# Mutational analysis of a minibinder against a putative quinol monooxygenase

The target is a putative quinol monooxygenase from Chromatiaceae.

Target sequence: MILFSLHVLVSPKVRGDFLRGIGALLEPTRVAPGCLDCRLYGDVEDADAYLLIARWNTQAELDSYLGSKAGARLVAAMELALAPPVIRFDEIAHSGGLEVIEAARRARGLVQDWPGDGSEEPA

Starting binder sequence: SAYELYKQNKKEFKKAAKEYEESGKEEVEVEVYDSDLGEYITFTFSKDNEEAKMILFFILIDEDDDN

The two are predicted to dock like this:
């Protein structure tokens, strides 16, 4: 799985226009072959900062998207940022959920048996 | 907003944007109607105009959506 992250700074003057423009790219990206999800987030501590996250099943499918018409529109949108955006492509070797927290706390004796604890899980 | 200004003046903006991109000029001006002000204004395409970047992007999306 490939994690794409795009961090952009947008001036207040064009914030609404930027959100409209990049917002129009979300669904075309989300339906592209191999896209697992695509979301735009705002930073509650910085009103100028936005983060686009997209998860891709394979590198080959991501490469195909980047060469597509939809990918070209995303590249054009990156040029709308006030400063060069921070872009990352990260290969995810392992994905864990709540069990990561539970394992760490159990190893420290911070988890006790009680109703609704995962220790009651049927086998 | 640049989007609202573009929507109301698509022909004028598309013509001026084409001149700006093809001529190599540092600036290209266009007269456009601003409904928020209720009057015509002079809009400038230039490297320093953030709204011009947005309008060029909206033109790109429109041209692709026409087909």
């Amino acid at each position: 799985m490939i994690l794409f992250s795009l961090h952009v700074l947008v001036s207040p003057k064009v914030r609404g226009d930027f959100l409209r423009g990049i917002g129009a790219l979300l669904e075309p990206t989300r339906v592209a072959p191999g896209c697992l999800d695509c979301r735009l987030y705002g930073d509650v501590e910085d009103a100028d900062a936005y983060l686009l996250i997209a998860r891709w099943n394979t590198q080959a499918e991501l490469d195909s998207y980047l060469g597509s018409k939809a990918g070209a529109r995303l590249v054009a949108a990156m040029e709308l940022a006030l400063a060069p955006p921070v872009i990352r492509f990260d290969e995810i070797a392992h994905s864990g959920g709540l069990e990561v927290i539970e394992a760490a706390r159990r190893a420290r004796g911070l988890v006790q048996d009680w109703p609704g604890d995962g220790s009651e899980e049927p086998a | 907003s640049a989007y609202e200004l573009y929507k109301q003046n698509k022909k004028e903006f598309k013509k001026a944007a084409k001149e700006y991109e093809e001529s190599g000029k540092e600036e290209v001006e266009v007269e456009v109607y601003d409904s928020d002000l209720g009057e015509y204004i002079t809009f400038t395409f230039s490297k320093d105009n953030e709204e011009a970047k947005m309008i060029l992007f909206f033109i790109l999306i429109d041209e692709d959506d026409d087909n």

All structures and outcomes described here are unverified predictions from a structural model, not measurements.

## 1. Glu50 to Val, Phe57 to His and Asp64 to Glu

Modeled together, Glu50 to Val, Phe57 to His and Asp64 to Glu appear to impair binding severely, leaving no reliable complex. All three lie on the binder's second helix. In the parent, here the starting design, Glu50 hydrogen-bonds to target Ser11, Asp64 forms a salt bridge with target Arg73, and Phe57 rests against target Gly21, Leu25, Ala76, Ala77 and Leu80. A smaller, polar histidine plausibly suits that nonpolar patch poorly, although any of the mutations could contribute.

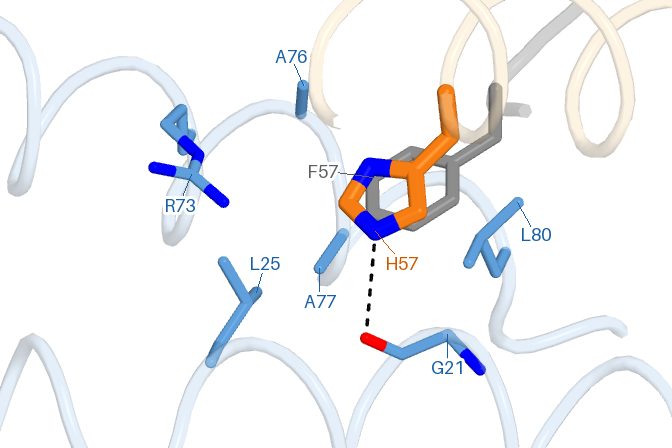
Phe57 to His near target Gly21, Leu25, Ala77 and Leu80, with the old side chain in gray, the new one in orange and target residues in blue. Only one of the repeated predictions is pictured each time, with dashes for its possible hydrogen bonds; some don't hold up in repeat predictions, and the text doesn't count them.

## 2. Phe57 to Leu and Phe58 to Leu

Predicted affinity falls sharply for the mutant combining Phe57 to Leu and Phe58 to Leu. No dependable pose emerges. Leucine remains hydrophobic but lacks the broad rings that cover the nonpolar patch and, at position 58, lie against target Asp17. Hydrophobicity alone therefore seems insufficient for this pair.

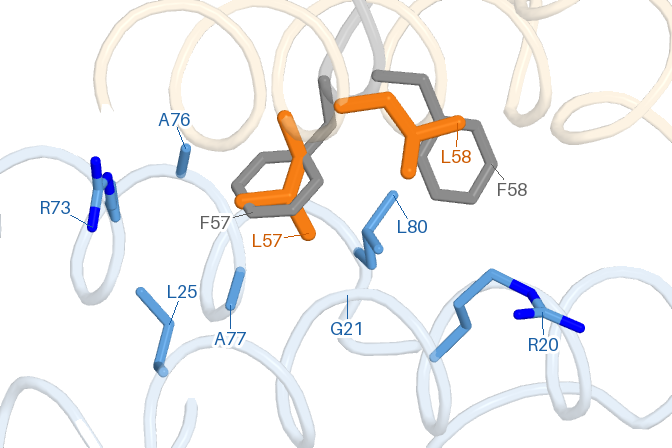
Phe57 to Leu and Phe58 to Leu, with target Arg20, Gly21, Leu25, Ala77 and Leu80.

## 3. Met54 to Tyr and Phe57 to Trp

The mutant with Met54 to Tyr and Phe57 to Trp is predicted to bind much more strongly, and it becomes the parent. Tyr54 keeps methionine's contacts with target Val14, Asp17, Phe18 and Leu80. Trp57 gives up target Ala76 but reaches Phe18 and Ile22, and its indole NH, which phenylalanine lacks, can supply the new hydrogen bond to the Arg73 backbone. Binder Leu60 also engages target Arg73, and binder Ile61 meets target Gly21. The larger rings likely fill the space between the target's helices better, though their contributions cannot be separated.

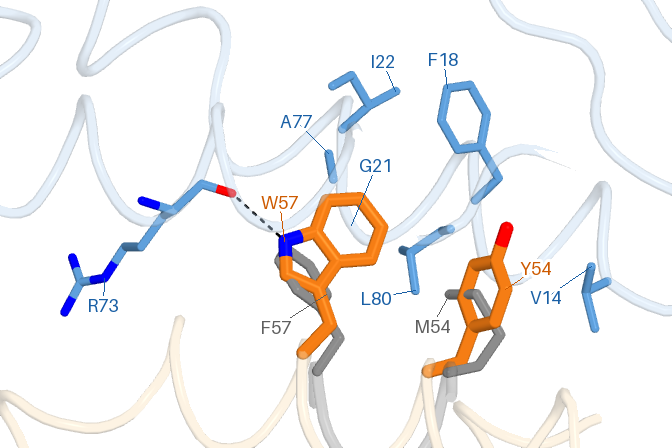
Met54 to Tyr and Phe57 to Trp among target Val14, Phe18, Ile22, Arg73 and Leu80.

## 4. Glu50 to Ile, Ile61 to Phe and Asp64 to Asn

In the model, Glu50 to Ile, Ile61 to Phe and Asp64 to Asn together appear to impair binding. Ile50 still touches target Val14 but cannot hydrogen-bond to Ser11, and neutral Asn64 loses the salt bridges to target Lys69 and Arg73. Phe61 meets the same target residues as isoleucine, Gly21, Leu25 and Arg73, while binder Trp57 loses contact with target Phe18 and Leu25. One possible reading is that the added bulk one turn away unseats the tryptophan.

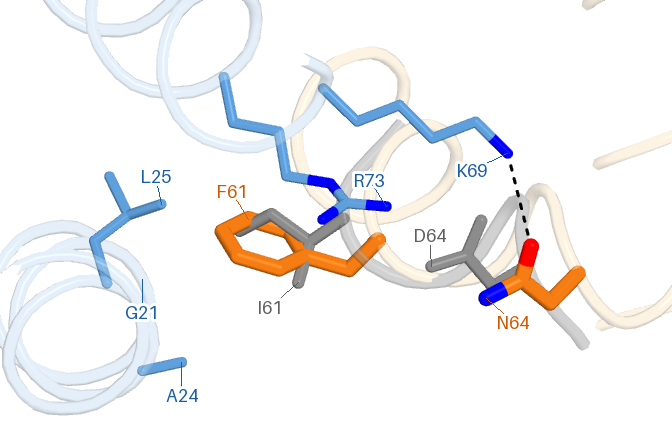
Ile61 to Phe and Asp64 to Asn beside target Gly21, Leu25, Lys69 and Arg73.

## 5. Tyr3 to Glu, Lys53 to Leu and Asp64 to His

With Tyr3 to Glu, Lys53 to Leu and Asp64 to His, predicted affinity drops steeply. The complex cannot be placed with confidence. In the parent, Tyr3 on the first helix lies against target Arg20 and hydrogen-bonds through the backbone to Asp17, so glutamate would remove a ring and bring negative charge near an acid. His64 would forfeit the acidic partner of target Lys69 and Arg73, whereas Lys53 only grazes target Leu80.

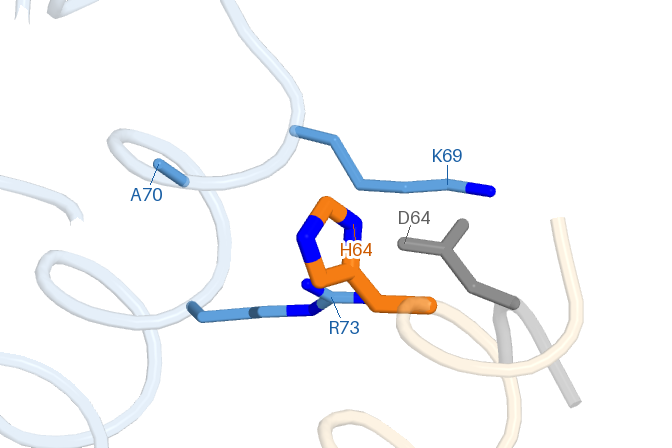
Asp64 to His, laid onto the parent's pose, with target Lys69, Ala70 and Arg73.

## 6. Tyr54 to Leu and Trp57 to Leu

The mutant carrying Tyr54 to Leu and Trp57 to Leu is expected to bind far less strongly. It yields no credible pose. Both parent rings contact target Phe18 and Leu80, and leucines would likely leave that surface underfilled. The indole's hydrogen bond is also no longer possible.

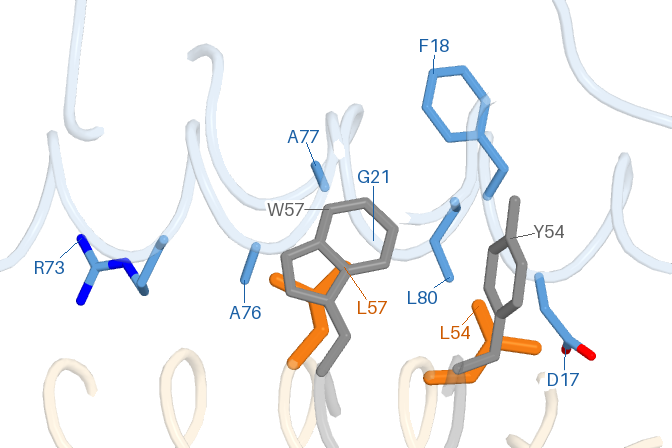
Tyr54 to Leu and Trp57 to Leu, with target Phe18, Gly21, Arg73 and Leu80.

## 7. Ala2 to Val and Leu60 to Met

When Ala2 to Val and Leu60 to Met are modeled, binding appears essentially unaffected, and the parent is retained. Val2, in the N-terminal loop, keeps its backbone hydrogen bond to target Asp17 and now also rests against it. Met60 extends from target Arg73 to Ala72 and Ala76, and binder Glu51 gains a salt bridge with target Lys13. These additional contacts bring no evident benefit.

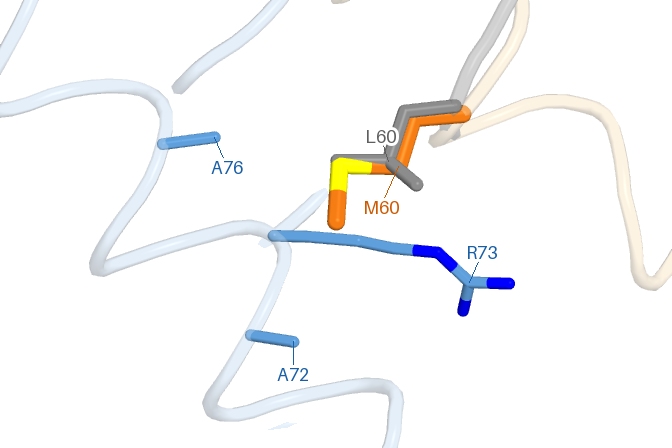
Leu60 to Met against target Ala72, Arg73 and Ala76.

## 8. Tyr54 to Ile and Trp57 to Leu

Predicted affinity for the mutant with Tyr54 to Ile and Trp57 to Leu is much lower. Again the pose is unresolved. Isoleucine cannot match tyrosine's broad face across target Val14, Phe18 and Leu80, but the loss of Trp57 could be sufficient explanation.

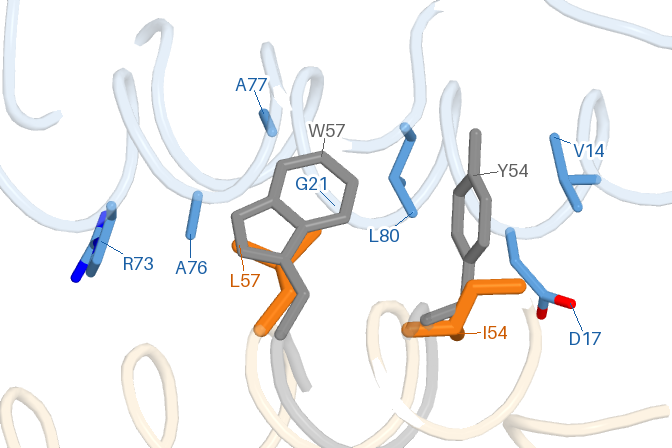
Tyr54 to Ile and Trp57 to Leu near target Val14, Gly21, Arg73 and Leu80.

## 9. Glu50 to Pro, Tyr54 to Val and Trp57 to Leu

Combining Glu50 to Pro, Tyr54 to Val and Trp57 to Leu is predicted to weaken binding greatly. No trustworthy complex forms. Valine is smaller still, and proline removes the hydrogen bond to target Ser11 while constraining the start of the helix. Since Leu57 accompanies every aliphatic replacement at 54, the need for tyrosine itself remains uncertain.

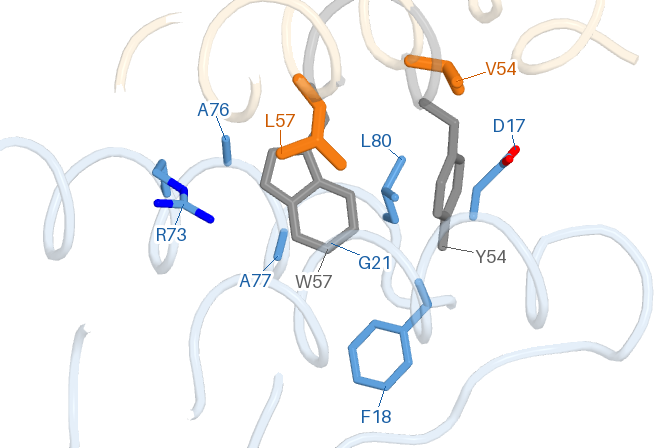
Tyr54 to Val and Trp57 to Leu near target Asp17, Phe18, Arg73 and Leu80.

## 10. Lys53 to Gln and Leu60 to Phe

The modeled pair Lys53 to Gln and Leu60 to Phe appears to enhance binding, and both are carried forward. Gln53, like lysine, only brushes target Leu80. Phe60 spreads over target Ala72, Arg73 and Ala76, keeping the backbone hydrogen bond to Arg73, and binder Glu63 gains a salt bridge with target Lys69. Methionine reached the same residues without benefit, so a rigid, flat ring may cover this surface better. Removing the charge at 53 could also contribute.

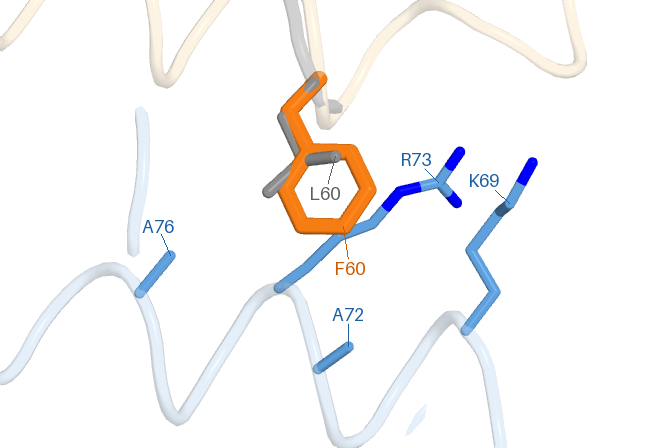
Leu60 to Phe with target Lys69, Ala72, Arg73 and Ala76.

## 11. Phe60 to Met and Ile61 to Ala

Predicted affinity goes down with Phe60 to Met and Ile61 to Ala. Met60 loses target Ala76 and the hydrogen bond to Arg73, while Ala61 no longer reaches target Gly21 or Leu25 and scarcely meets Arg73. Binder Trp57 also loses target Leu25. Binder Asp64 now lies against target Lys69 and Arg73, but both it and Glu63 lose their salt bridges to Lys69. Smaller side chains seem to loosen this whole end of the helix.

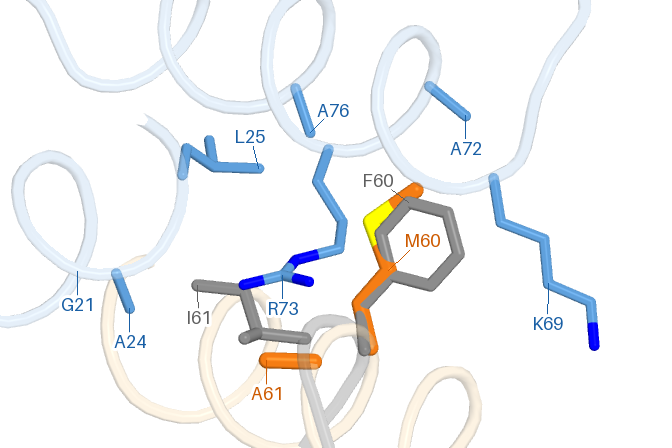
Phe60 to Met and Ile61 to Ala, with target Gly21, Leu25, Ala72, Arg73 and Ala76.

## 12. Glu4 to Gln, Trp57 to Met and Phe58 to Ser

The mutant with Glu4 to Gln, Trp57 to Met and Phe58 to Ser is expected to bind much more weakly. Its position on the target is undetermined. Glu4 has only marginal contact with target Arg20, so the missing rings are the likelier cause. Methionine lacks the indole's breadth and hydrogen-bond donor, and serine is too small to replace Phe58 over target Asp17 and Gly21.

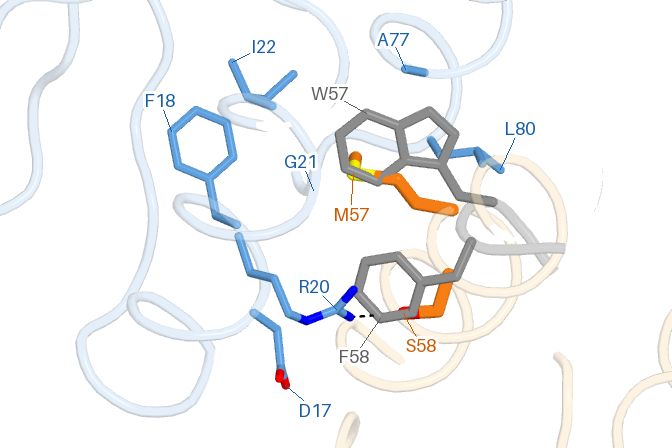
Trp57 to Met and Phe58 to Ser among target Asp17, Phe18, Gly21, Ile22 and Leu80.

## 13. Tyr3 to Phe and Asp64 to Asn

Modeling Tyr3 to Phe with Asp64 to Asn appears to leave binding about the same, so the parent stands. Phe3 preserves the contacts with target Asp17 and Arg20, suggesting that the hydroxyl is dispensable. Asn64 gives up the salt bridges to target Lys69 and Arg73 at little apparent cost, which makes it a less likely culprit in mutant 4.

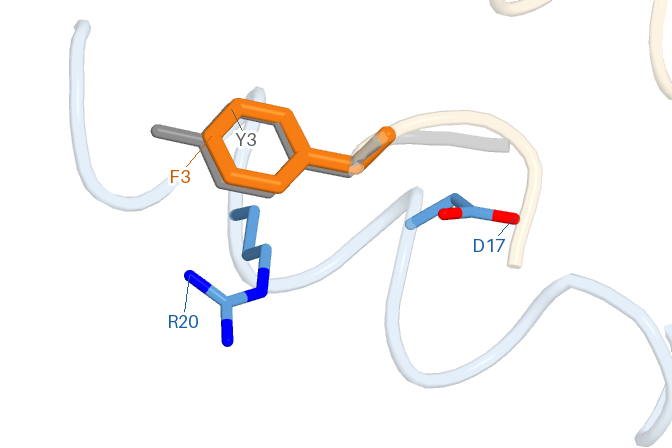
Tyr3 to Phe beside target Asp17 and Arg20.

## 14. Glu4 to Arg and Glu50 to Arg

For the mutant with Glu4 to Arg and Glu50 to Arg, predicted affinity declines sharply. No convincing pose is found. In the parent, Glu4 lies near target Arg20, and Glu50 contacts target Ser11 and Val14, close to Lys13. Reversing both charges may cause repulsion from these basic residues.

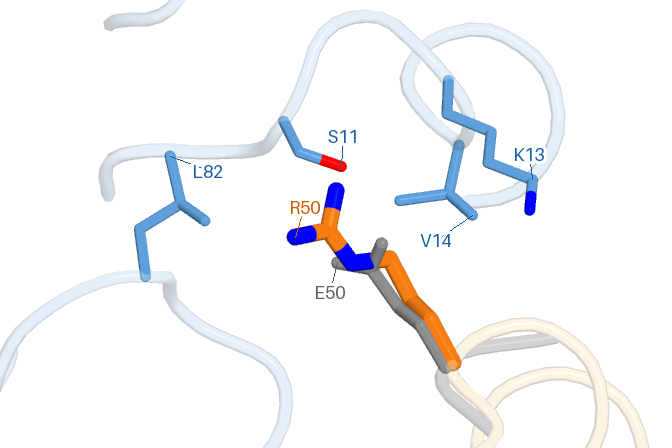
Glu50 to Arg, laid onto the parent's pose, with target Ser11, Lys13, Val14 and Leu82.

## 15. Phe45 to Ile, Glu50 to Ile and Glu51 to Asp

The mutant with Phe45 to Ile, Glu50 to Ile and Glu51 to Asp is predicted to bind more strongly, and it becomes the parent. Position 45, on the second strand, makes no persistent target contact with either residue. Ile50 loses the hydrogen bond to target Ser11 but offers Val14 a nonpolar partner. Asp51 loses contact with target Lys13 and remains near the like-charged Asp17. The contacts do not explain the gain well. Ile50 also occurred in mutant 4, which casts further suspicion on Phe61 there.

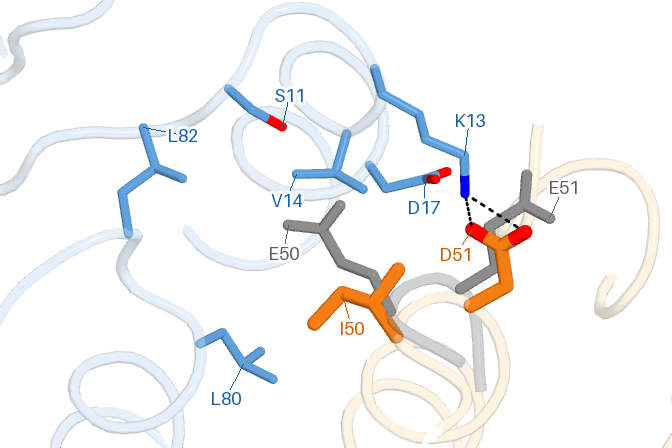
Glu50 to Ile and Glu51 to Asp near target Ser11, Lys13, Val14 and Asp17.

## 16. Ala2 to Asn, Tyr3 to Arg and Asp51 to Thr

As modeled, Ala2 to Asn, Tyr3 to Arg and Asp51 to Thr appear to impair binding severely. The pose is again unreliable. Arg3 would replace the ring against target Arg20 with a like charge and might disturb the backbone hydrogen bonds from positions 2 and 3 to target Asp17. Thr51 removes an acid near Asp17, but any benefit is hidden in this combination.

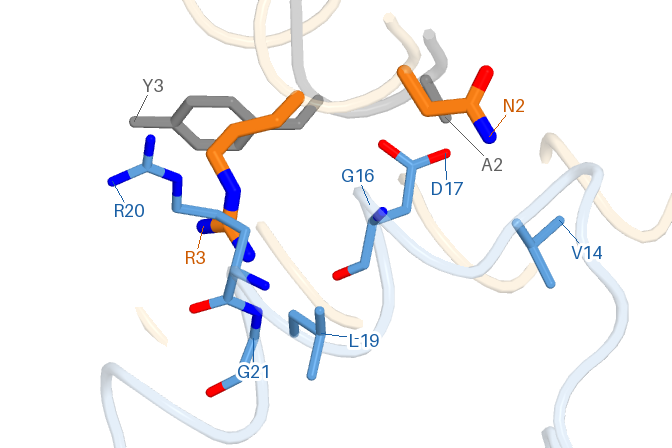
Ala2 to Asn and Tyr3 to Arg, laid onto the parent's pose, with target Gly16, Asp17, Arg20 and Gly21.

## What the target favors

The best design is mutant 15, predicted to bind far more strongly than the start. It carries Phe45 to Ile, Glu50 to Ile, Glu51 to Asp, Lys53 to Gln, Met54 to Tyr, Phe57 to Trp and Leu60 to Phe.

Final binder sequence: SAYELYKQNKKEFKKAAKEYEESGKEEVEVEVYDSDLGEYITFTISKDNIDAQYILWFIFIDEDDDN

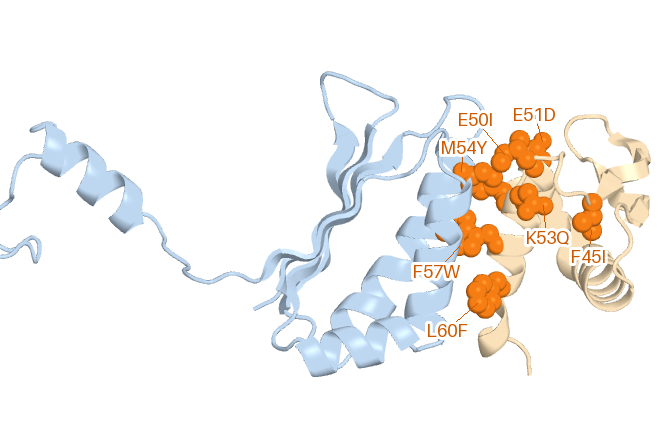
The final complex, with the target in pale blue, the binder in pale orange and side chains that differ from the start as orange spheres.

The predictions favor a binder helix that presents large aromatic side chains to the target's nonpolar surface. Trp57 is central, lying among target Phe18, Gly21, Ile22, Leu25, Ala77 and Leu80 and hydrogen-bonding to the Arg73 backbone. Around it, Tyr54 covers target Val14 and Phe18, Phe58 covers Asp17 and Gly21, and Phe60 covers Ala72, Arg73 and Ala76. Position 61 seems best served by the intermediate size of isoleucine.

At the edges, the predictions favor tyrosine or phenylalanine at binder position 3 against target Arg20 and accept isoleucine at 50. Binder Glu63 and Asp64 complement target Lys69 and Arg73, although the charge at 64 appears dispensable. With the caveat that every mutation was tested in combination, the changes to avoid are shrinking the central aromatics, replacing the ring at 3 with a charged residue, and placing arginine near target Lys13 or Arg20.